Residue replacements in a minibinder against a coral helicase-like protein

The target is Werner syndrome ATP-dependent helicase-like isoform X2 from Orbicella faveolata, possibly a single domain of it.

Target sequence: MPAATQHKPVIDKKELELQGSLYSTLMRLRTELSHSLDCPPYMIATNKILLDIAKHRPTTTGSLLKVDGVSERQCERFGEQLVNCVATFCKENELDADMFKDQTDSGNATDTKVIFSVL

Starting minibinder, the initial template: NNILLMVIIMIKADIEVYREQGDSAAEPAEKVLRFLQQQEEATLEILEKAKDMVAELISEEHIGEVNDVIDYAIKELAEQ

Predicted complex (target, then binder):
Amino acid sequence: MPAATQHKPVIDKKELELQGSLYSTLMRLRTELSHSLDCPPYMIATNKILLDIAKHRPTTTGSLLKVDGVSERQCERFGEQLVNCVATFCKENELDADMFKDQTDSGNATDTKVIFSVL
Amino acid sequence: NNILLMVIIMIKADIEVYREQGDSAAEPAEKVLRFLQQQEEATLEILEKAKDMVAELISEEHIGEVNDVIDYAIKELAEQ
């Protein structure tokens, strides 16, 4: 089966368009939270943070903390709403999530490397 | 150019939200978008010119999102 196969691209306009759609979705969420919590939008997330969230797509509060500028307090107050929004968007659009490389679930990364080494 | 396409897409997202919210920043943000759409690639010169347009066209109260998208692109360009 042919299948399988190939993922190639260097520039993926469709993925960038989905990133833009996630960015606008996060802006709408920020507005909703700002109104419901009577809180300025920047206290929920700055624009730079939203752009980075749209790029890296964190789906857990742990991965959200890897985004530059996210404090533990922001994450405690708003993190679940932000990551649930991202997780829902990624599921609906079949996007990969948690696009960070230095997450050290050392078991996972080490296990993979050990398996290759045994050969 | 991937950075130019990214900036265009993100500014379109800003405009979409502005229009949904009845925000008067939509019209000046569209002028910045049209300028960028006429370019072939994102250079520092082009992005800085776009920031000058934001400063002239968008009020201080609404300058943030479009300006921050352009700053994000400038940072990405510098990291290439």
């Amino acid at each position: 089966m042919p299948a399988a196969t190939q993922h190639k691209p260097v520039i993926d306009k469709k993925e960038l368009e989905l990133q833009g759609s996630l960015y606008s979705t996060l802006m709408r969420l920020r507005t909703e939270l700002s109104h419901s919590l009577d809180c300025p939008p920047y206290m929920i997330a700055t624009n730079k943070i939203l752009l980075d969230i749209a790029k890296h797509r964190p789906t857990t509060t742990g991965s959200l903390l890897k985004v530059d500028g996210v404090s533990e307090r922001q994450c405690e107050r708003f993190g679940e709403q932000l990551v649930n929004c991202v997780a829902t968007f990624c599921k609906e659009n079949e996007l990969d999530a948690d696009m960070f490389k230095d997450q050290t679930d050392s078991g996972n990364a080490t296990d993979t490397k050990v398996i290759f080494s045994v050969l | 150019n991937n950075i130019l396409l990214m900036v265009i897409i993100m500014i379109k997202a800003d405009i979409e939200v502005y229009r949904e919210q009845g925000d008067s920043a939509a019209e000046p943000a569209e002028k910045v978008l049209r300028f960028l759409q006429q370019q072939e690639e994102a250079t520092l010169e082009i992005l800085e010119k776009a920031k000058d347009m934001v400063a002239e066209l968008i009020s201080e109260e609404h300058i943030g999102e479009v300006n921050d998208v352009i700053d994000y692109a400038i940072k990405e360009l510098a990291e290439q």

All structures and binding effects described here are computed predictions, not laboratory measurements.

Candidate 1 carries the binder replacement D68Y, and predicted affinity falls sharply. In helix 4, D68 hydrogen-bonds to target N47. Tyrosine lies against target N47, K48 and L51 but forfeits that bond, suggesting that broader contact cannot substitute for a small polar partner.

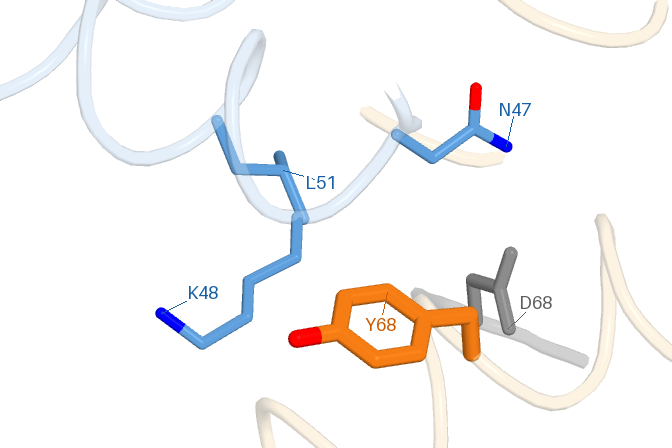
D68Y, with the old side chain gray, the new one orange, and target N47, K48 and L51 blue. Each close-up shows one of several predicted models, with close polar atoms joined by dashes; the text goes by what most predictions agree on, which may be fewer bonds.

Candidate 2, with E20D and V69I, ranks lower than the template. D20 keeps the salt bridge to target R28, although binder E16 loses its own. V69 touches target Y23 and L51, whereas the larger isoleucine meets only L51. Either replacement could be responsible.

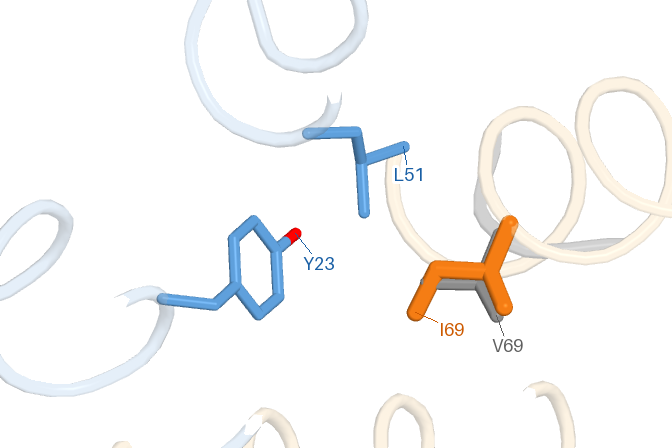
V69I beside target Y23 and L51.

Candidate 3 combines I9L and E20Q in helix 1 and is much less likely to bind, by the model. The binder shifts, and position 9 leaves target L16 and E17 for G20. Both salt bridges to target R28 disappear, with neutral Q20 only grazing target T31. Altered branching and lost charge may both contribute.

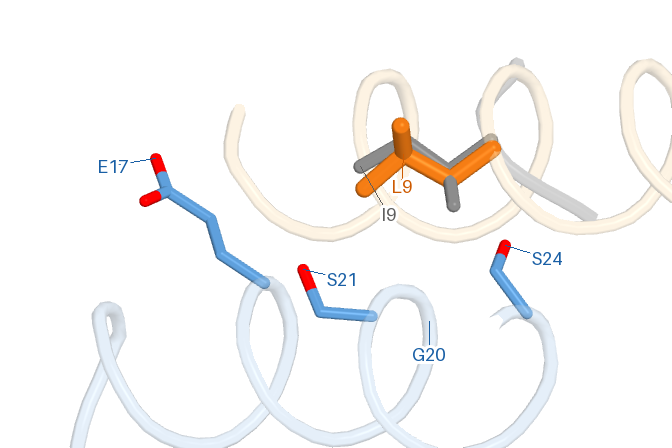
I9L near target E17, G20, S21 and S24, with the old binder overlaid on the new pose.

In candidate 4, M10I is predicted to destabilize the complex greatly. Methionine extends from helix 1 to target Q19, G20, Y23 and L51. Isoleucine retains only the latter two, probably because its shorter, branched side chain cannot span the patch.

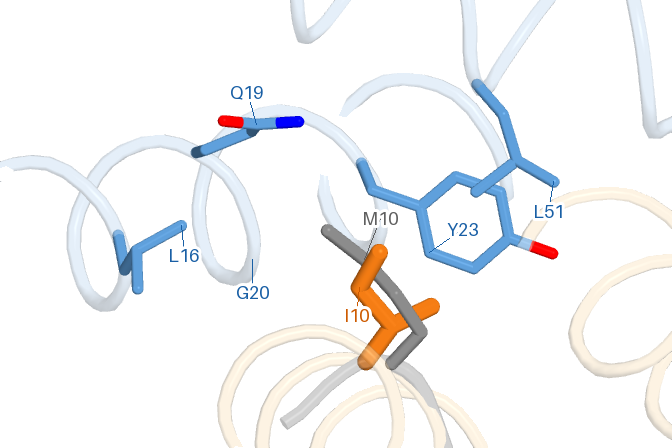
M10I among target L16, Q19, G20, Y23 and L51.

Candidate 5 pairs E16D with Y72H and is computed to be unfavorable. The shorter acid at position 16 no longer reaches target R28. In helix 4, histidine stays against target L51 but lacks tyrosine's packing and hydrogen bond with target D52. Reduced reach at either site could explain the decline.

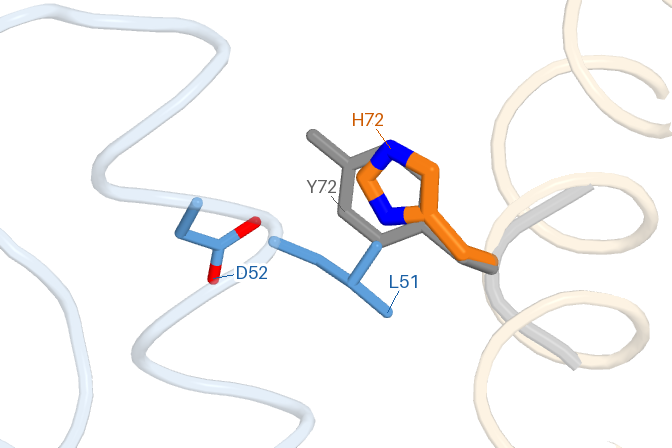
Y72H with target L51 and D52, the old binder overlaid on the new pose.

Candidate 6, L5Q, leaves predicted affinity about level and is not retained. Glutamine rests on target K13 and L16 just as leucine does, so this site early in helix 1 appears to tolerate a neutral polar group.

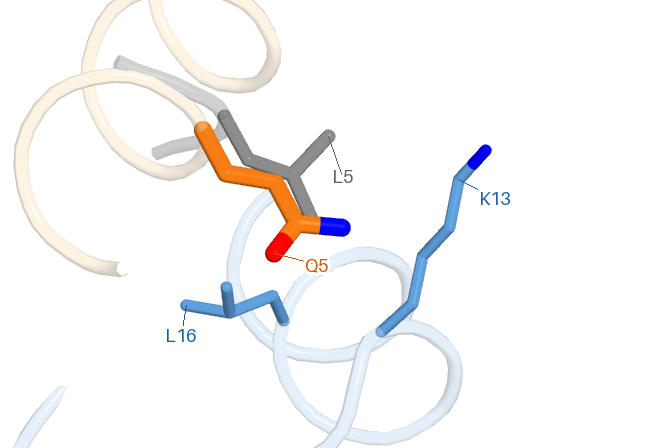
L5Q next to target K13 and L16.

With L5M and E20P, candidate 7 ranks far lower. Position 5 moves from target K13 and L16 to E17, and proline gives up the salt bridge to target R28. Lacking a backbone amide hydrogen, proline may also disturb helix 1, though its effect is not isolated.

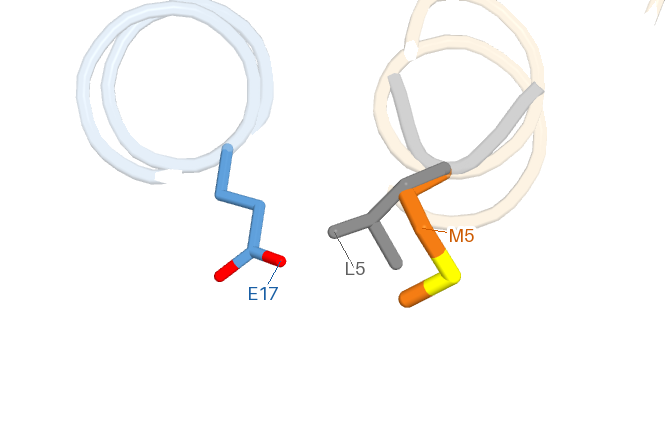
L5M near target E17, with the old binder superimposed on the new pose.

Candidate 8 introduces V69Y, and predicted affinity falls steeply. Valine fits against target Y23 and L51, but the tyrosine variant cannot be placed reliably. Crowding by the large ring is plausible, although there are no dependable contacts to confirm it.

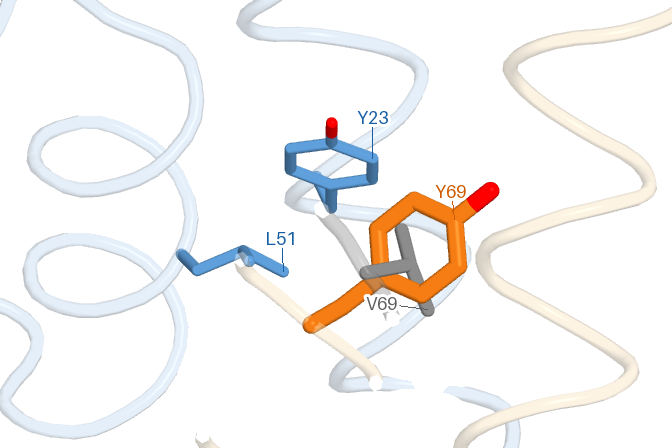
V69Y with target Y23 and L51.

M10W makes candidate 9 less likely to bind, by the model. Of methionine's target partners, tryptophan keeps only L51, and binder D68 loses its hydrogen bond to target N47. The double ring is perhaps too bulky to settle where methionine does.

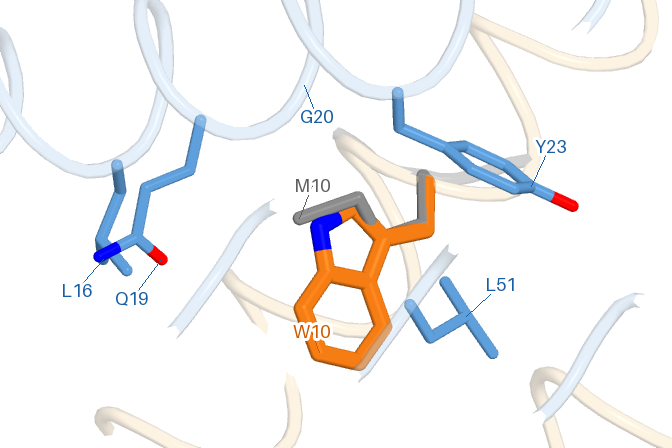
M10W amid target L16, Q19, G20, Y23 and L51.

Candidate 10, bearing D14E and E20R, ranks about even with the template, which stays in place. E14 preserves the hydrogen bond to target Y23 and also reaches M27. R20 lies against the similarly charged target R28, and both salt bridges to that residue vanish. Either those bridges matter little or the new packing offsets their loss.

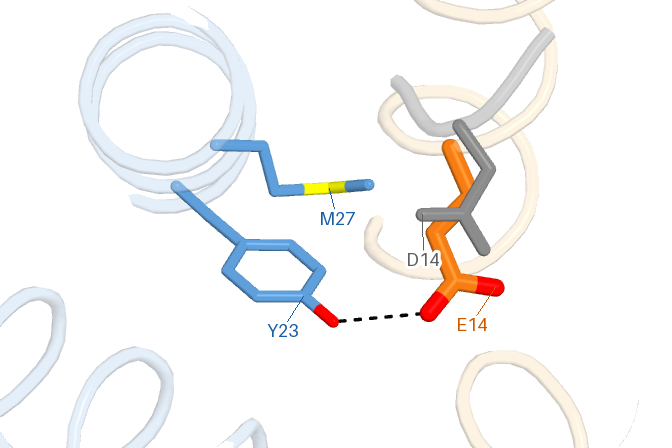
D14E beside target Y23 and M27.

Together, G64T and D68I in candidate 11 are computed to be strongly unfavorable. Glycine brushes target N47, while threonine finds no lasting partner. I68 trades the hydrogen bond to target N47 for contact with K48, and binder E65 loses its salt bridge to target R30. This echoes D68Y, although G64T may share the blame.

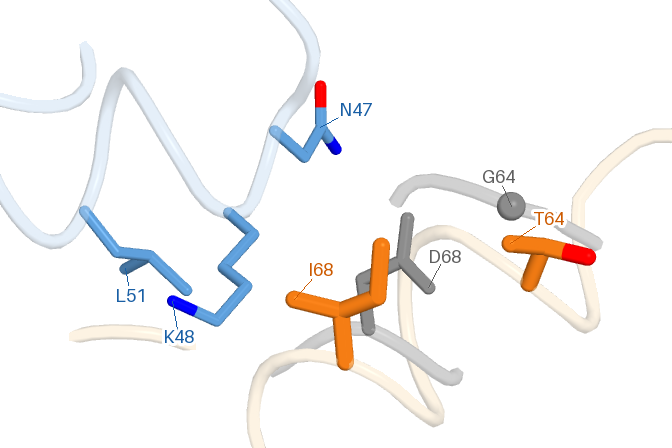
D68I and G64T near target N47, K48 and L51.

Candidate 12 carries I9F, and predicted affinity rises. Phenylalanine keeps isoleucine's contacts with target L16 and E17 and adds K13, presumably because the ring covers more of the leucine and the hydrocarbon stems of its charged neighbors. Binder E16 gains a hydrogen bond to target S24, while binder L5 and M6 lose some packing and A13 moves from target Y23 to S24. This candidate becomes the template.

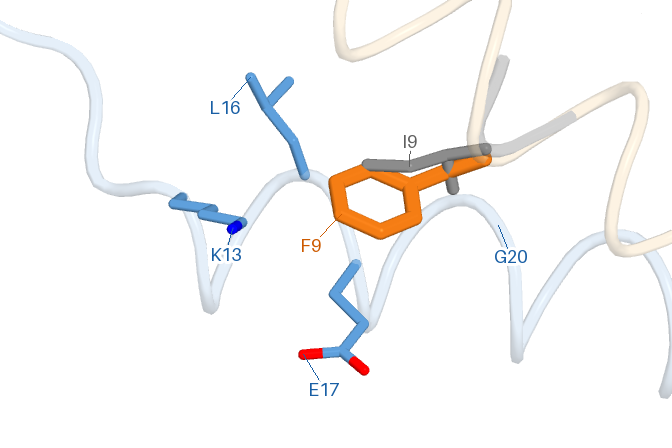
I9F among target K13, L16, E17 and G20.

In candidate 13, M6Y is computed to be roughly neutral and is not kept. Methionine now only skims target L16 and Q19, and tyrosine does likewise while also brushing L51. The position seems too peripheral for a ring to add much.

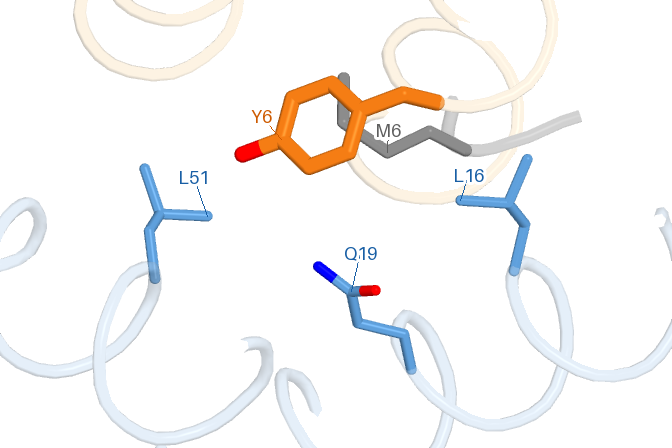
M6Y near target L16, Q19 and L51.

Candidate 14 adds N2L and A13K, which are predicted to destabilize the complex severely. Position 2 keeps target I11 but loses L16. Where alanine touches target S24, lysine also meets G20 and Y23, and binder F9 is displaced from target K13 and L16. A long side chain here may prevent helix 1 from seating as before, though N2L could contribute.

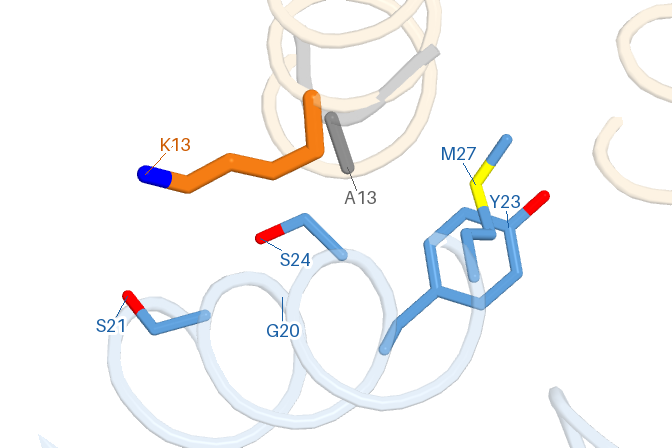
A13K facing target G20, S21, Y23, S24 and M27.

Candidate 15, with L5D and E65S, ranks much lower. Aspartate loosens leucine's packing on target L16 to a glancing touch. E65 lightly contacts target M27, R30 and N47 in this template, and serine only grazes Y23 and N47. These small changes do not readily explain so large a drop, though placing charge beside a leucine and removing it near an arginine could both be costly.

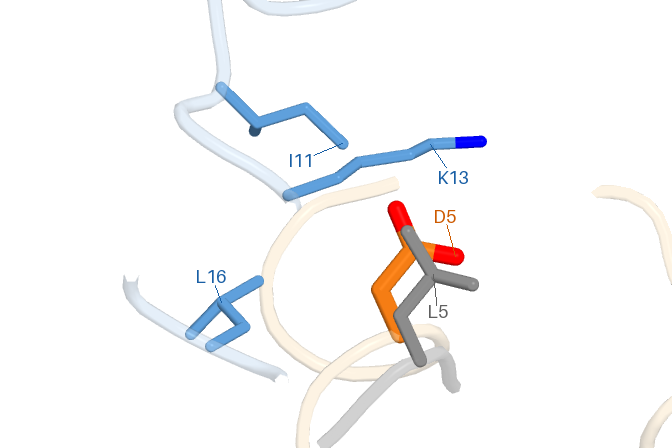
L5D with target I11, K13 and L16.

M10F and D14N in candidate 16 are predicted to stabilize the complex. F10 retains methionine's contacts with target Q19, G20, Y23 and L51 and extends to A54. Position 14 only skirts target Y23 and M27, before and after. Binder A13 regains target Y23 as binder V69 loses it, and E65 again bridges to target R30. Better filling by the flat ring is a likely cause, but neither replacement is tested alone. Both enter the template.

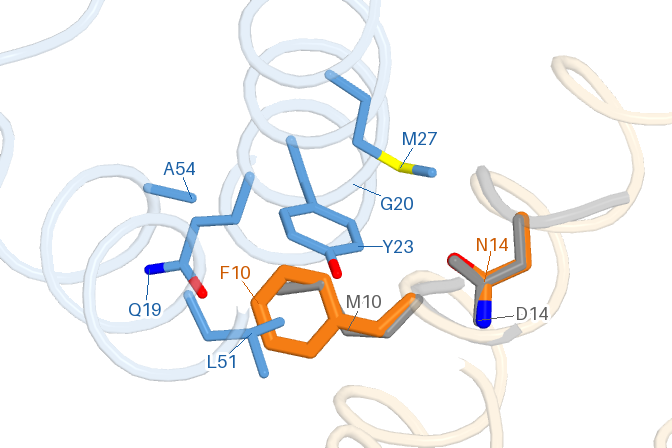
M10F and D14N with target Q19, G20, Y23, M27, L51 and A54.

Candidate 17 combines F9V and F10I, and predicted affinity falls heavily. V9 holds target E17 but loses K13 and L16, while I10 holds target Y23 and L51 but loses Q19, G20 and A54. As with M10I, short branched side chains apparently leave too much surface uncovered.

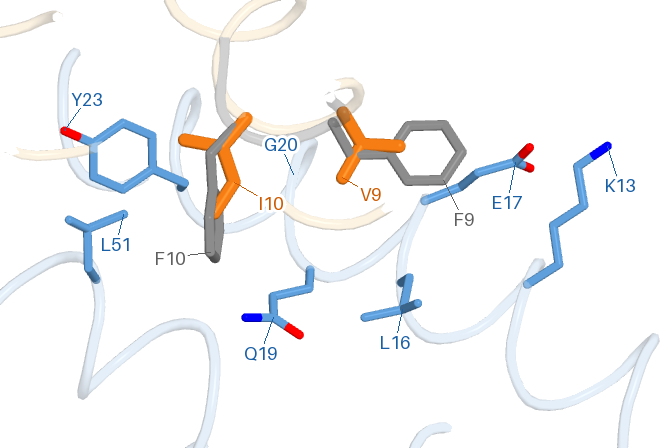
F9V and F10I among target K13, L16, E17, Q19, G20, Y23 and L51.

The best design is candidate 16, which carries I9F, M10F and D14N. It ranks far higher than the starting binder, and its interface is predicted with confidence.

Final sequence: NNILLMVIFFIKANIEVYREQGDSAAEPAEKVLRFLQQQEEATLEILEKAKDMVAELISEEHIGEVNDVIDYAIKELAEQ

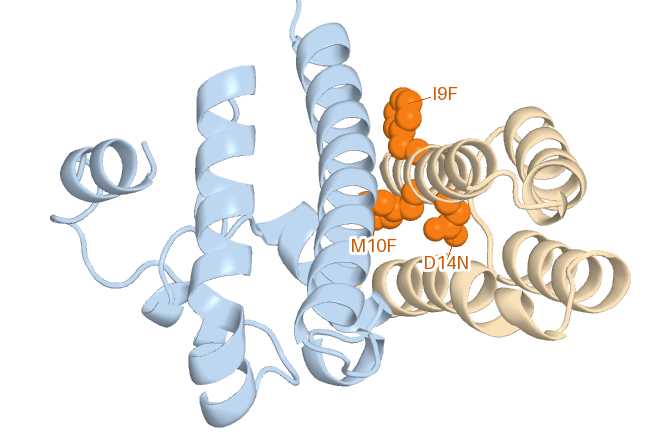
The final complex, with the target pale blue, the binder pale orange, and side chains that differ from the start as orange spheres.

The predictions favor a binder whose helix 1 presents phenylalanines at positions 9 and 10, one over target K13, L16 and E17 and the other across target Q19, G20, Y23, L51 and A54. Compact side chains appear to suit binder A13, against target Y23 and S24, and binder V69, against target L51. Binder V17, never varied, adds nonpolar contact with target S24 and M27.

Around this core, the favored design keeps hydrogen bonds from binder D68, Y72 and E16 to target N47, D52 and S24, respectively, with the clearest support for D68. Binder glutamates at 16, 20, 65 and 76 pair with target R28, R30 and K55, although no salt bridge is shown to be essential, and positions 5 and 6 tolerate some change. The predictions disfavor isoleucine or tryptophan at 10 and tyrosine at 68 or 69. On the weaker evidence of paired replacements, they also argue against leucine or valine at 9, lysine at 13, proline at 20, aspartate at 5 and isoleucine at 68.